Designing a nanobody against Plasmodium falciparum thioredoxin 2

The target is the thioredoxin domain of thioredoxin 2 from the malaria parasite Plasmodium falciparum. The site is formed mainly by loops and helices and mixes hydrophobic and charged side chains.

Target sequence: LRMFKKVPRLQQNGSNIINGVNMKNTVIVLYFFAKWCQACTMQSTEMDKLQKYYGKRIYLLKVDLDKNESLARKFSVKSLPTIILLKNKTMLARKDHFVSSNDLIALIKKHL

Starting nanobody sequence: QVQLQESGGGLVQPGGSLRLSCAASGFIFSNSGMNWVRQAPEKGLEWVSAILRKGGLTYYKDSVKGRFTVSRDNAKNTLYLQMNSLKPEDAAQYYCAKYDPTNYLGIKYRGQGTQVTVSS

Numbering runs sequentially along each chain, without an antibody scheme. Initially, binder Asn35, Trp47, Ala50, Tyr59 and Tyr99 surround target Trp36, while the binder's CDR2 loop also reaches target Leu65, Glu69 and Ala72. All structures and binding effects here are predictions, not experimental findings. Each mutant is made from, and compared with, the best design so far, called the current lead.

Q: Binder Pro101, in CDR3, rests against target Lys67. How does P101D affect recognition of the target?

A: Predicted recognition is essentially the same, so the lead stays. Asp101 only grazes target Lys35. Binder Tyr104 gains contact with target Trp36 and Gln38, but binder Tyr99 loses its hydrogen bond to target Lys35, so gains and losses may cancel.

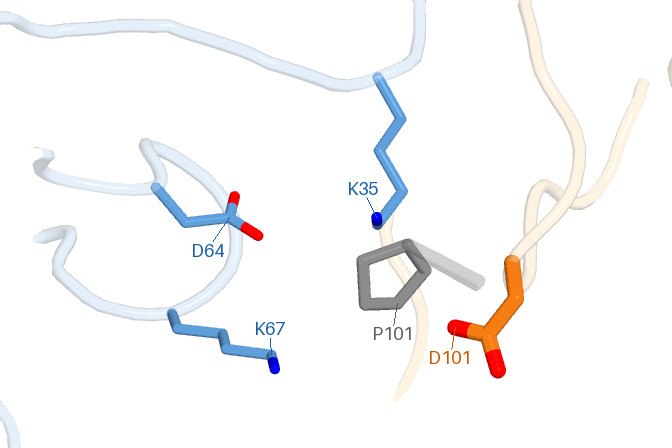
P101D with target Lys35, Asp64 and Lys67, showing the old side chain in gray, the new one in orange and target residues in blue. These views use one predicted model apiece and draw its polar contacts as dashes; the text follows the consensus of the predictions, so the two can differ.

Q: Binder Leu105, in CDR3, just brushes target Lys35 and Trp36. Is L105R worth synthesizing for tighter binding?

A: Probably not; predicted binding looks unchanged, and leucine stays. Arg105 finds no lasting partner. Binder Tyr104 now meets target Lys35 and Cys37, perhaps offsetting contacts lost by binder Tyr99.

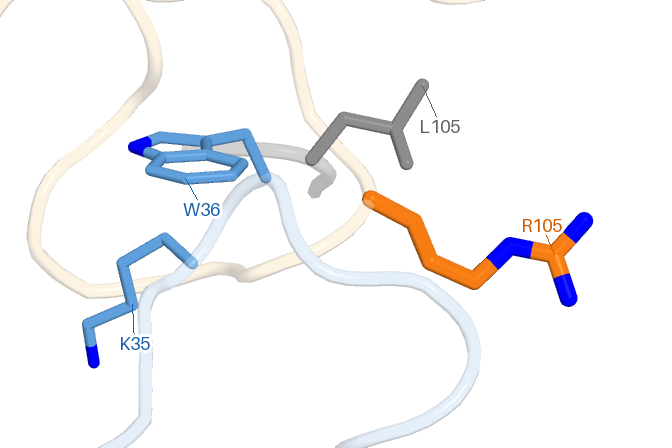
L105R with target Lys35 and Trp36.

Q: Would L105Y, at that same position beside target Lys35 and Trp36, outcompete the current lead?

A: No, it is predicted to lose and is dropped. The mutant cannot be placed reliably on the target, so contacts offer no explanation.

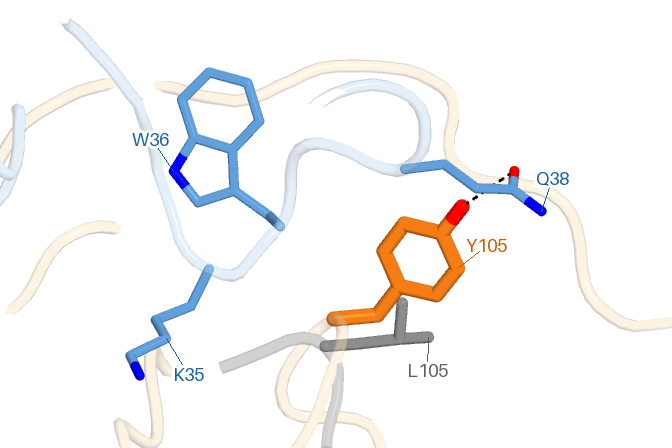
L105Y with target Lys35, Trp36 and Gln38.

Q: Binder Lys54, in CDR2, lies against target Glu69 and hydrogen-bonds to it through the binder backbone. What does K54S do to recognition?

A: Predicted recognition improves, and this mutant becomes the lead. Ser54 keeps the backbone bond and adds a side-chain hydrogen bond to target Glu69, although binder Asn35 loses contact with target Trp36. A short hydroxyl side chain may meet this carboxylate more readily than a long, flexible lysine.

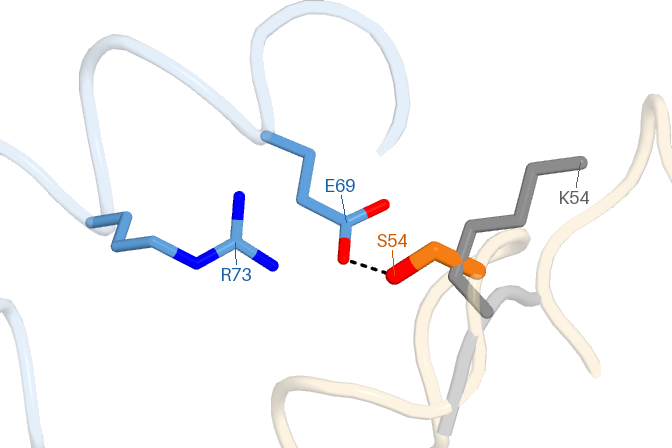
K54S with target Glu69 and Arg73.

Q: Binder Tyr59, in CDR2, contacts target Trp36, Leu65 and Lys78 and hydrogen-bonds to the backbone of target Val77. Is Y59L worth making for tighter binding?

A: No, it is predicted to bind far worse, and tyrosine stays. No dependable bound arrangement emerges. Leucine lacks both the broad ring and the hydroxyl, so it probably cannot replace the packing or the hydrogen bond.

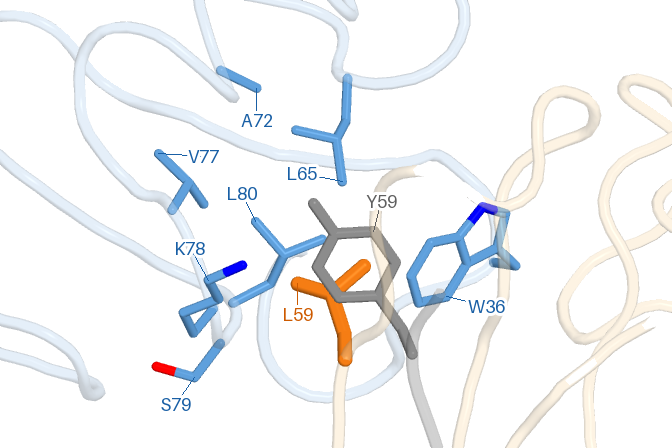
Y59L with target residues including Trp36, Leu65, Val77 and Lys78.

Q: Binder Asn103, in CDR3, only grazes target Lys35. Would N103E outcompete the current lead?

A: Plausibly, by a slight predicted margin, and it becomes the lead. Glu103 also makes only glancing contact with target Lys35. Longer-range charge attraction might help, but the contacts do not explain the gain.

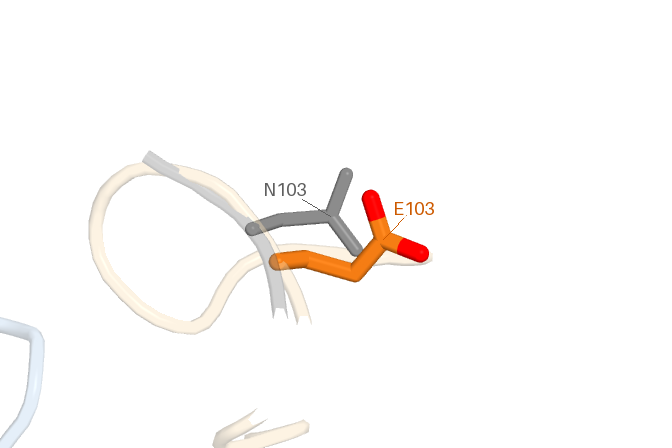
N103E, with no target residue near enough to draw.

Q: In CDR1, binder Asn31 has no stable target contact, while the backbone of binder Gly33 hydrogen-bonds to target Asp66. How does N31E+G33T affect recognition?

A: Recognition is predicted to improve, and both mutations are carried forward. Glu31 remains without a partner, while Thr33 bonds to target Asp66 through its hydroxyl. Binder Tyr99 loses its contacts with target Lys35 and Trp36. The hydroxyl bond may help, but neither mutation is tested alone, so neither can take the credit.

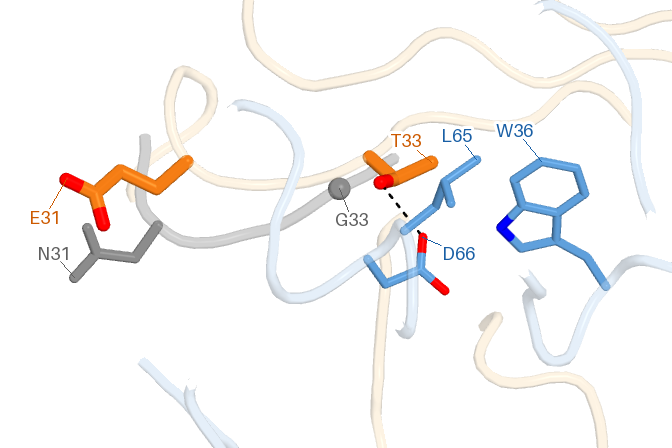
N31E+G33T with target Trp36, Leu65 and Asp66.

Q: Binder Leu105 now shares a backbone-to-backbone hydrogen bond with target Trp36. Is L105W worth synthesizing for tighter binding?

A: Probably not; modelled binding is about the same, so the lead stands. Trp105 keeps that bond and touches target Gln38, while binder Leu57 reaches target Lys78. Extra contact evidently need not bring a predicted gain.

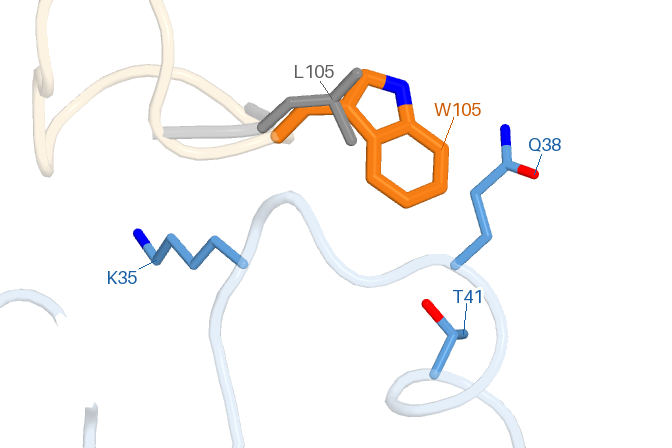
L105W with target Lys35, Gln38 and Thr41.

Q: Binder Thr33 hydrogen-bonds to target Asp66, and binder Leu105 has its backbone bond with target Trp36. Would T33S+L105D outcompete the current lead?

A: Plausibly not; they are evenly matched in the prediction, and neither mutation is kept. Ser33 preserves the bond to target Asp66, Asp105 only skims target Lys35 and Trp36, and binder Tyr99 gains contact with target Lys67. Serine may stand in for threonine, though the paired mutations could mask each other's effects.

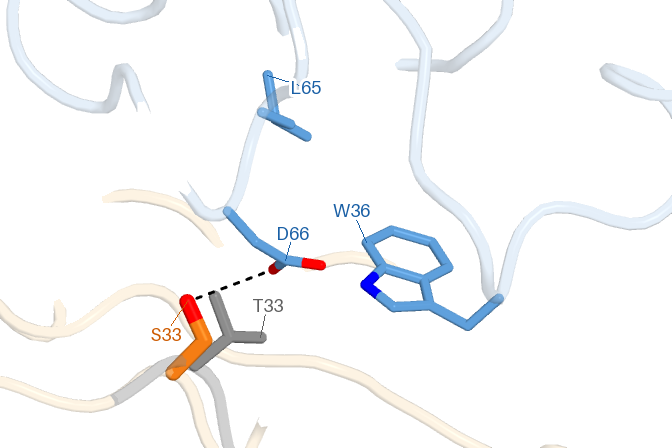
T33S with target Trp36, Leu65 and Asp66.

Q: The backbone of binder Pro101 now hydrogen-bonds to target Lys35. What does P101D do to recognition in this setting?

A: Predicted recognition improves, giving a new lead. Asp101 forms a salt bridge with target Lys67. Among other shifts, binder Tyr99 regains target Trp36 and binder Tyr104 reaches target Phe33. The same mutation is neutral in the starting design, which suggests that the intervening changes let the carboxylate reach its partner.

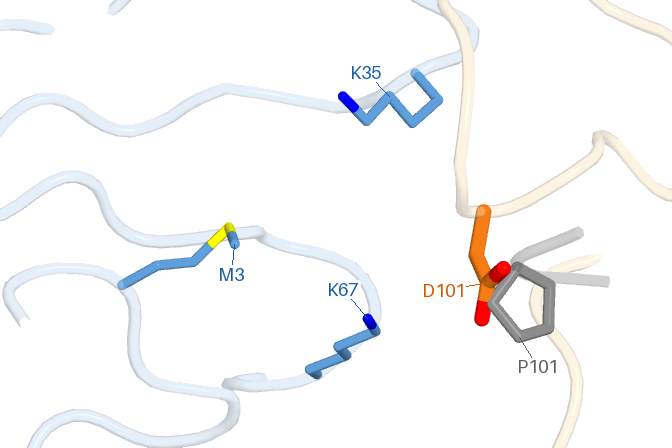
P101D with target Met3, Lys35 and Lys67.

Q: Binder Tyr104, in CDR3, lies against target Phe33, Lys35, Cys40 and Thr41 and hydrogen-bonds to target Ser44. Is Y104D worth making for tighter binding?

A: No, it is expected to bind worse and is set aside. Asp104 merely brushes target Lys35. Binder Glu31 and Arg53 pick up contacts at the start of the target chain, while binder Thr33, Ser54 and Leu57 lose some of theirs. A small, charged side chain probably cannot cover the surface that the ring does.

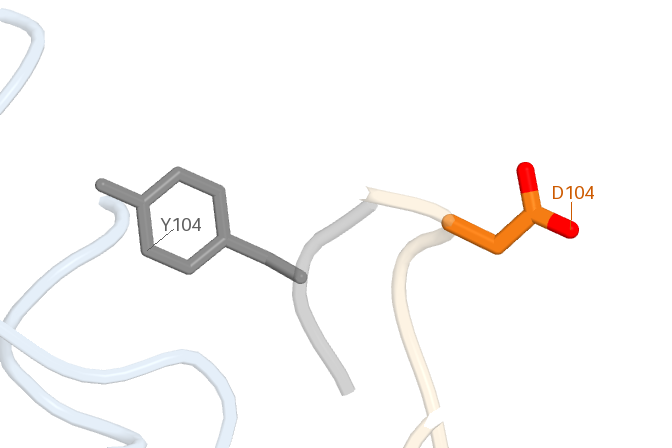
Y104D, with the old binder overlaid on the new pose and no target residue near enough to draw.

Q: Binder Leu57, in CDR2, sits against target Glu69, Ala72 and Arg73 on a helix. Would L57I outcompete the current lead?

A: No, it is predicted to lose by a wide margin, so leucine stays. Ile57 keeps target Glu69 and Arg73 but misses Ala72. Binder Leu52 and Tyr104 lose packing, and binder Asp101 comes close to the like-charged target Asp64. Isoleucine branches nearer the backbone, which may spoil the fit and shift the wider interface.

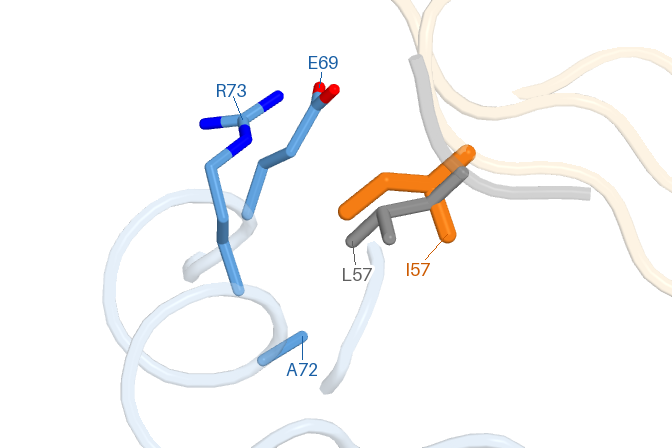
L57I with target Glu69, Ala72 and Arg73.

Q: Binder Arg53, in CDR2, hardly touches target Glu69, while binder Tyr104 covers the patch around target Phe33. How does R53A+Y104D affect recognition?

A: Predicted recognition suffers, and the lead is unchanged. Ala53 remains marginal at target Glu69, Asp104 has no lasting contact, and binder Leu57 loses target Ala72. Since Y104D is unfavorable alone, it could account for the decline; the effect of R53A is unresolved.

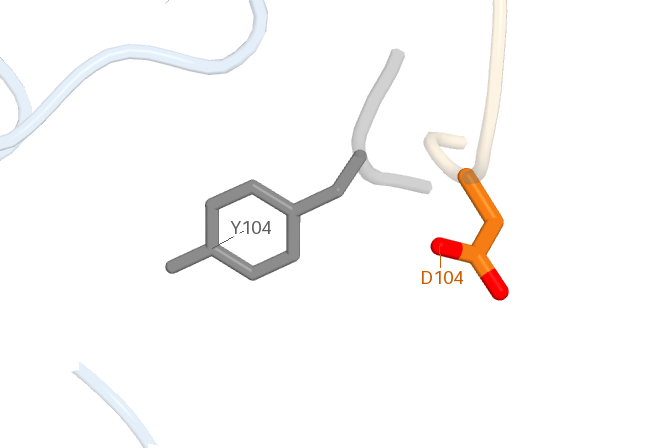
Y104D, with the old binder superimposed on the new pose and no target residue within drawing range.

Q: Binder Leu105 now nestles against target Trp36, Gln38 and Thr41 and shares a backbone hydrogen bond with target Lys35. Is L105Q worth synthesizing for tighter binding?

A: No, predicted binding is worse, and leucine is retained. Gln105 holds no steady contact, and binder Tyr104 loses target Cys40 and Thr41. Earlier leads tolerate even charged residues here, so leucine's hydrophobic surface probably matters more once it is seated against the target.

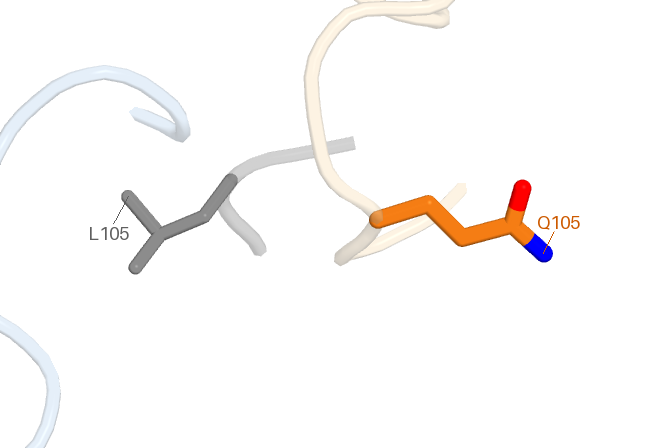
L105Q, with the old binder overlaid on the new pose and no target residue close enough to show.

Q: Binder Thr33 touches target Trp36 and Asp66 and hydrogen-bonds to the latter. Would T33M outcompete the current lead?

A: No, it is predicted to fare far worse and is dropped. Met33 still touches both residues but bonds to target Asp66 only through the binder backbone. Binder Asn35, Tyr59 and Tyr104 lose contact with target Trp36, Ser79 and Phe33, respectively. The missing hydroxyl and added bulk may both contribute.

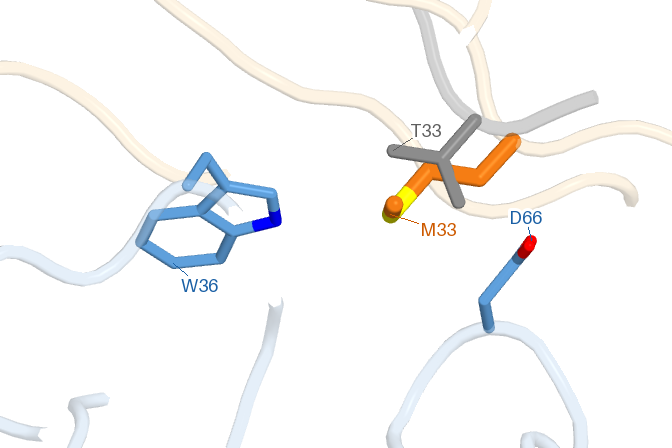
T33M with target Trp36 and Asp66.

The best design overall carries N31E+G33T+K54S+P101D+N103E. It is predicted to bind far better than the starting nanobody, and its interface is modelled with confidence.

Final sequence: QVQLQESGGGLVQPGGSLRLSCAASGFIFSESTMNWVRQAPEKGLEWVSAILRSGGLTYYKDSVKGRFTVSRDNAKNTLYLQMNSLKPEDAAQYYCAKYDDTEYLGIKYRGQGTQVTVSS

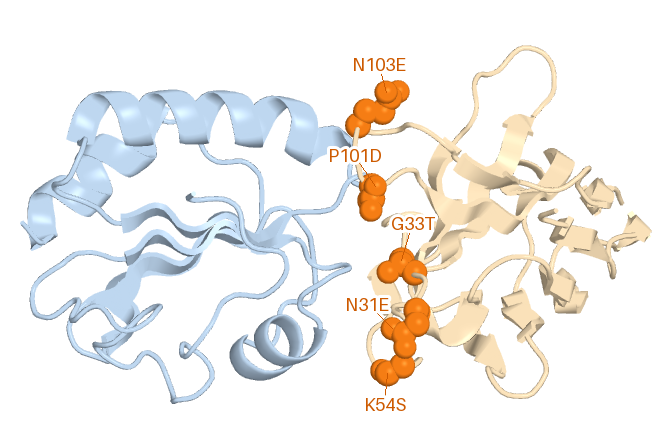
The whole final complex, with the target pale blue, the binder pale orange and side chains that differ from the start as orange spheres.

The predictions favor a binder that encloses target Trp36, here using binder Thr33, Asn35, Trp47, Ala50, Tyr59, Tyr99 and Leu105. They favor tyrosines at binder positions 59 and 104, each combining ring packing with a hydrogen bond, leucine at 57 against the target helix, and leucine at 105 once CDR3 is seated. Short polar side chains suit the target's charges: a hydroxyl at binder 33 for target Asp66, serine at binder 54 for target Glu69, and aspartate at binder 101 where it can reach target Lys67. Binder Glu31 and Glu103 have no clear contact role.

The predictions argue against leucine at binder position 59, aspartate at 104, isoleucine at 57, methionine at 33, and tyrosine or glutamine at 105. These preferences can depend on the surrounding sequence, so a mutation that looks neutral in one lead may deserve another try in a later one.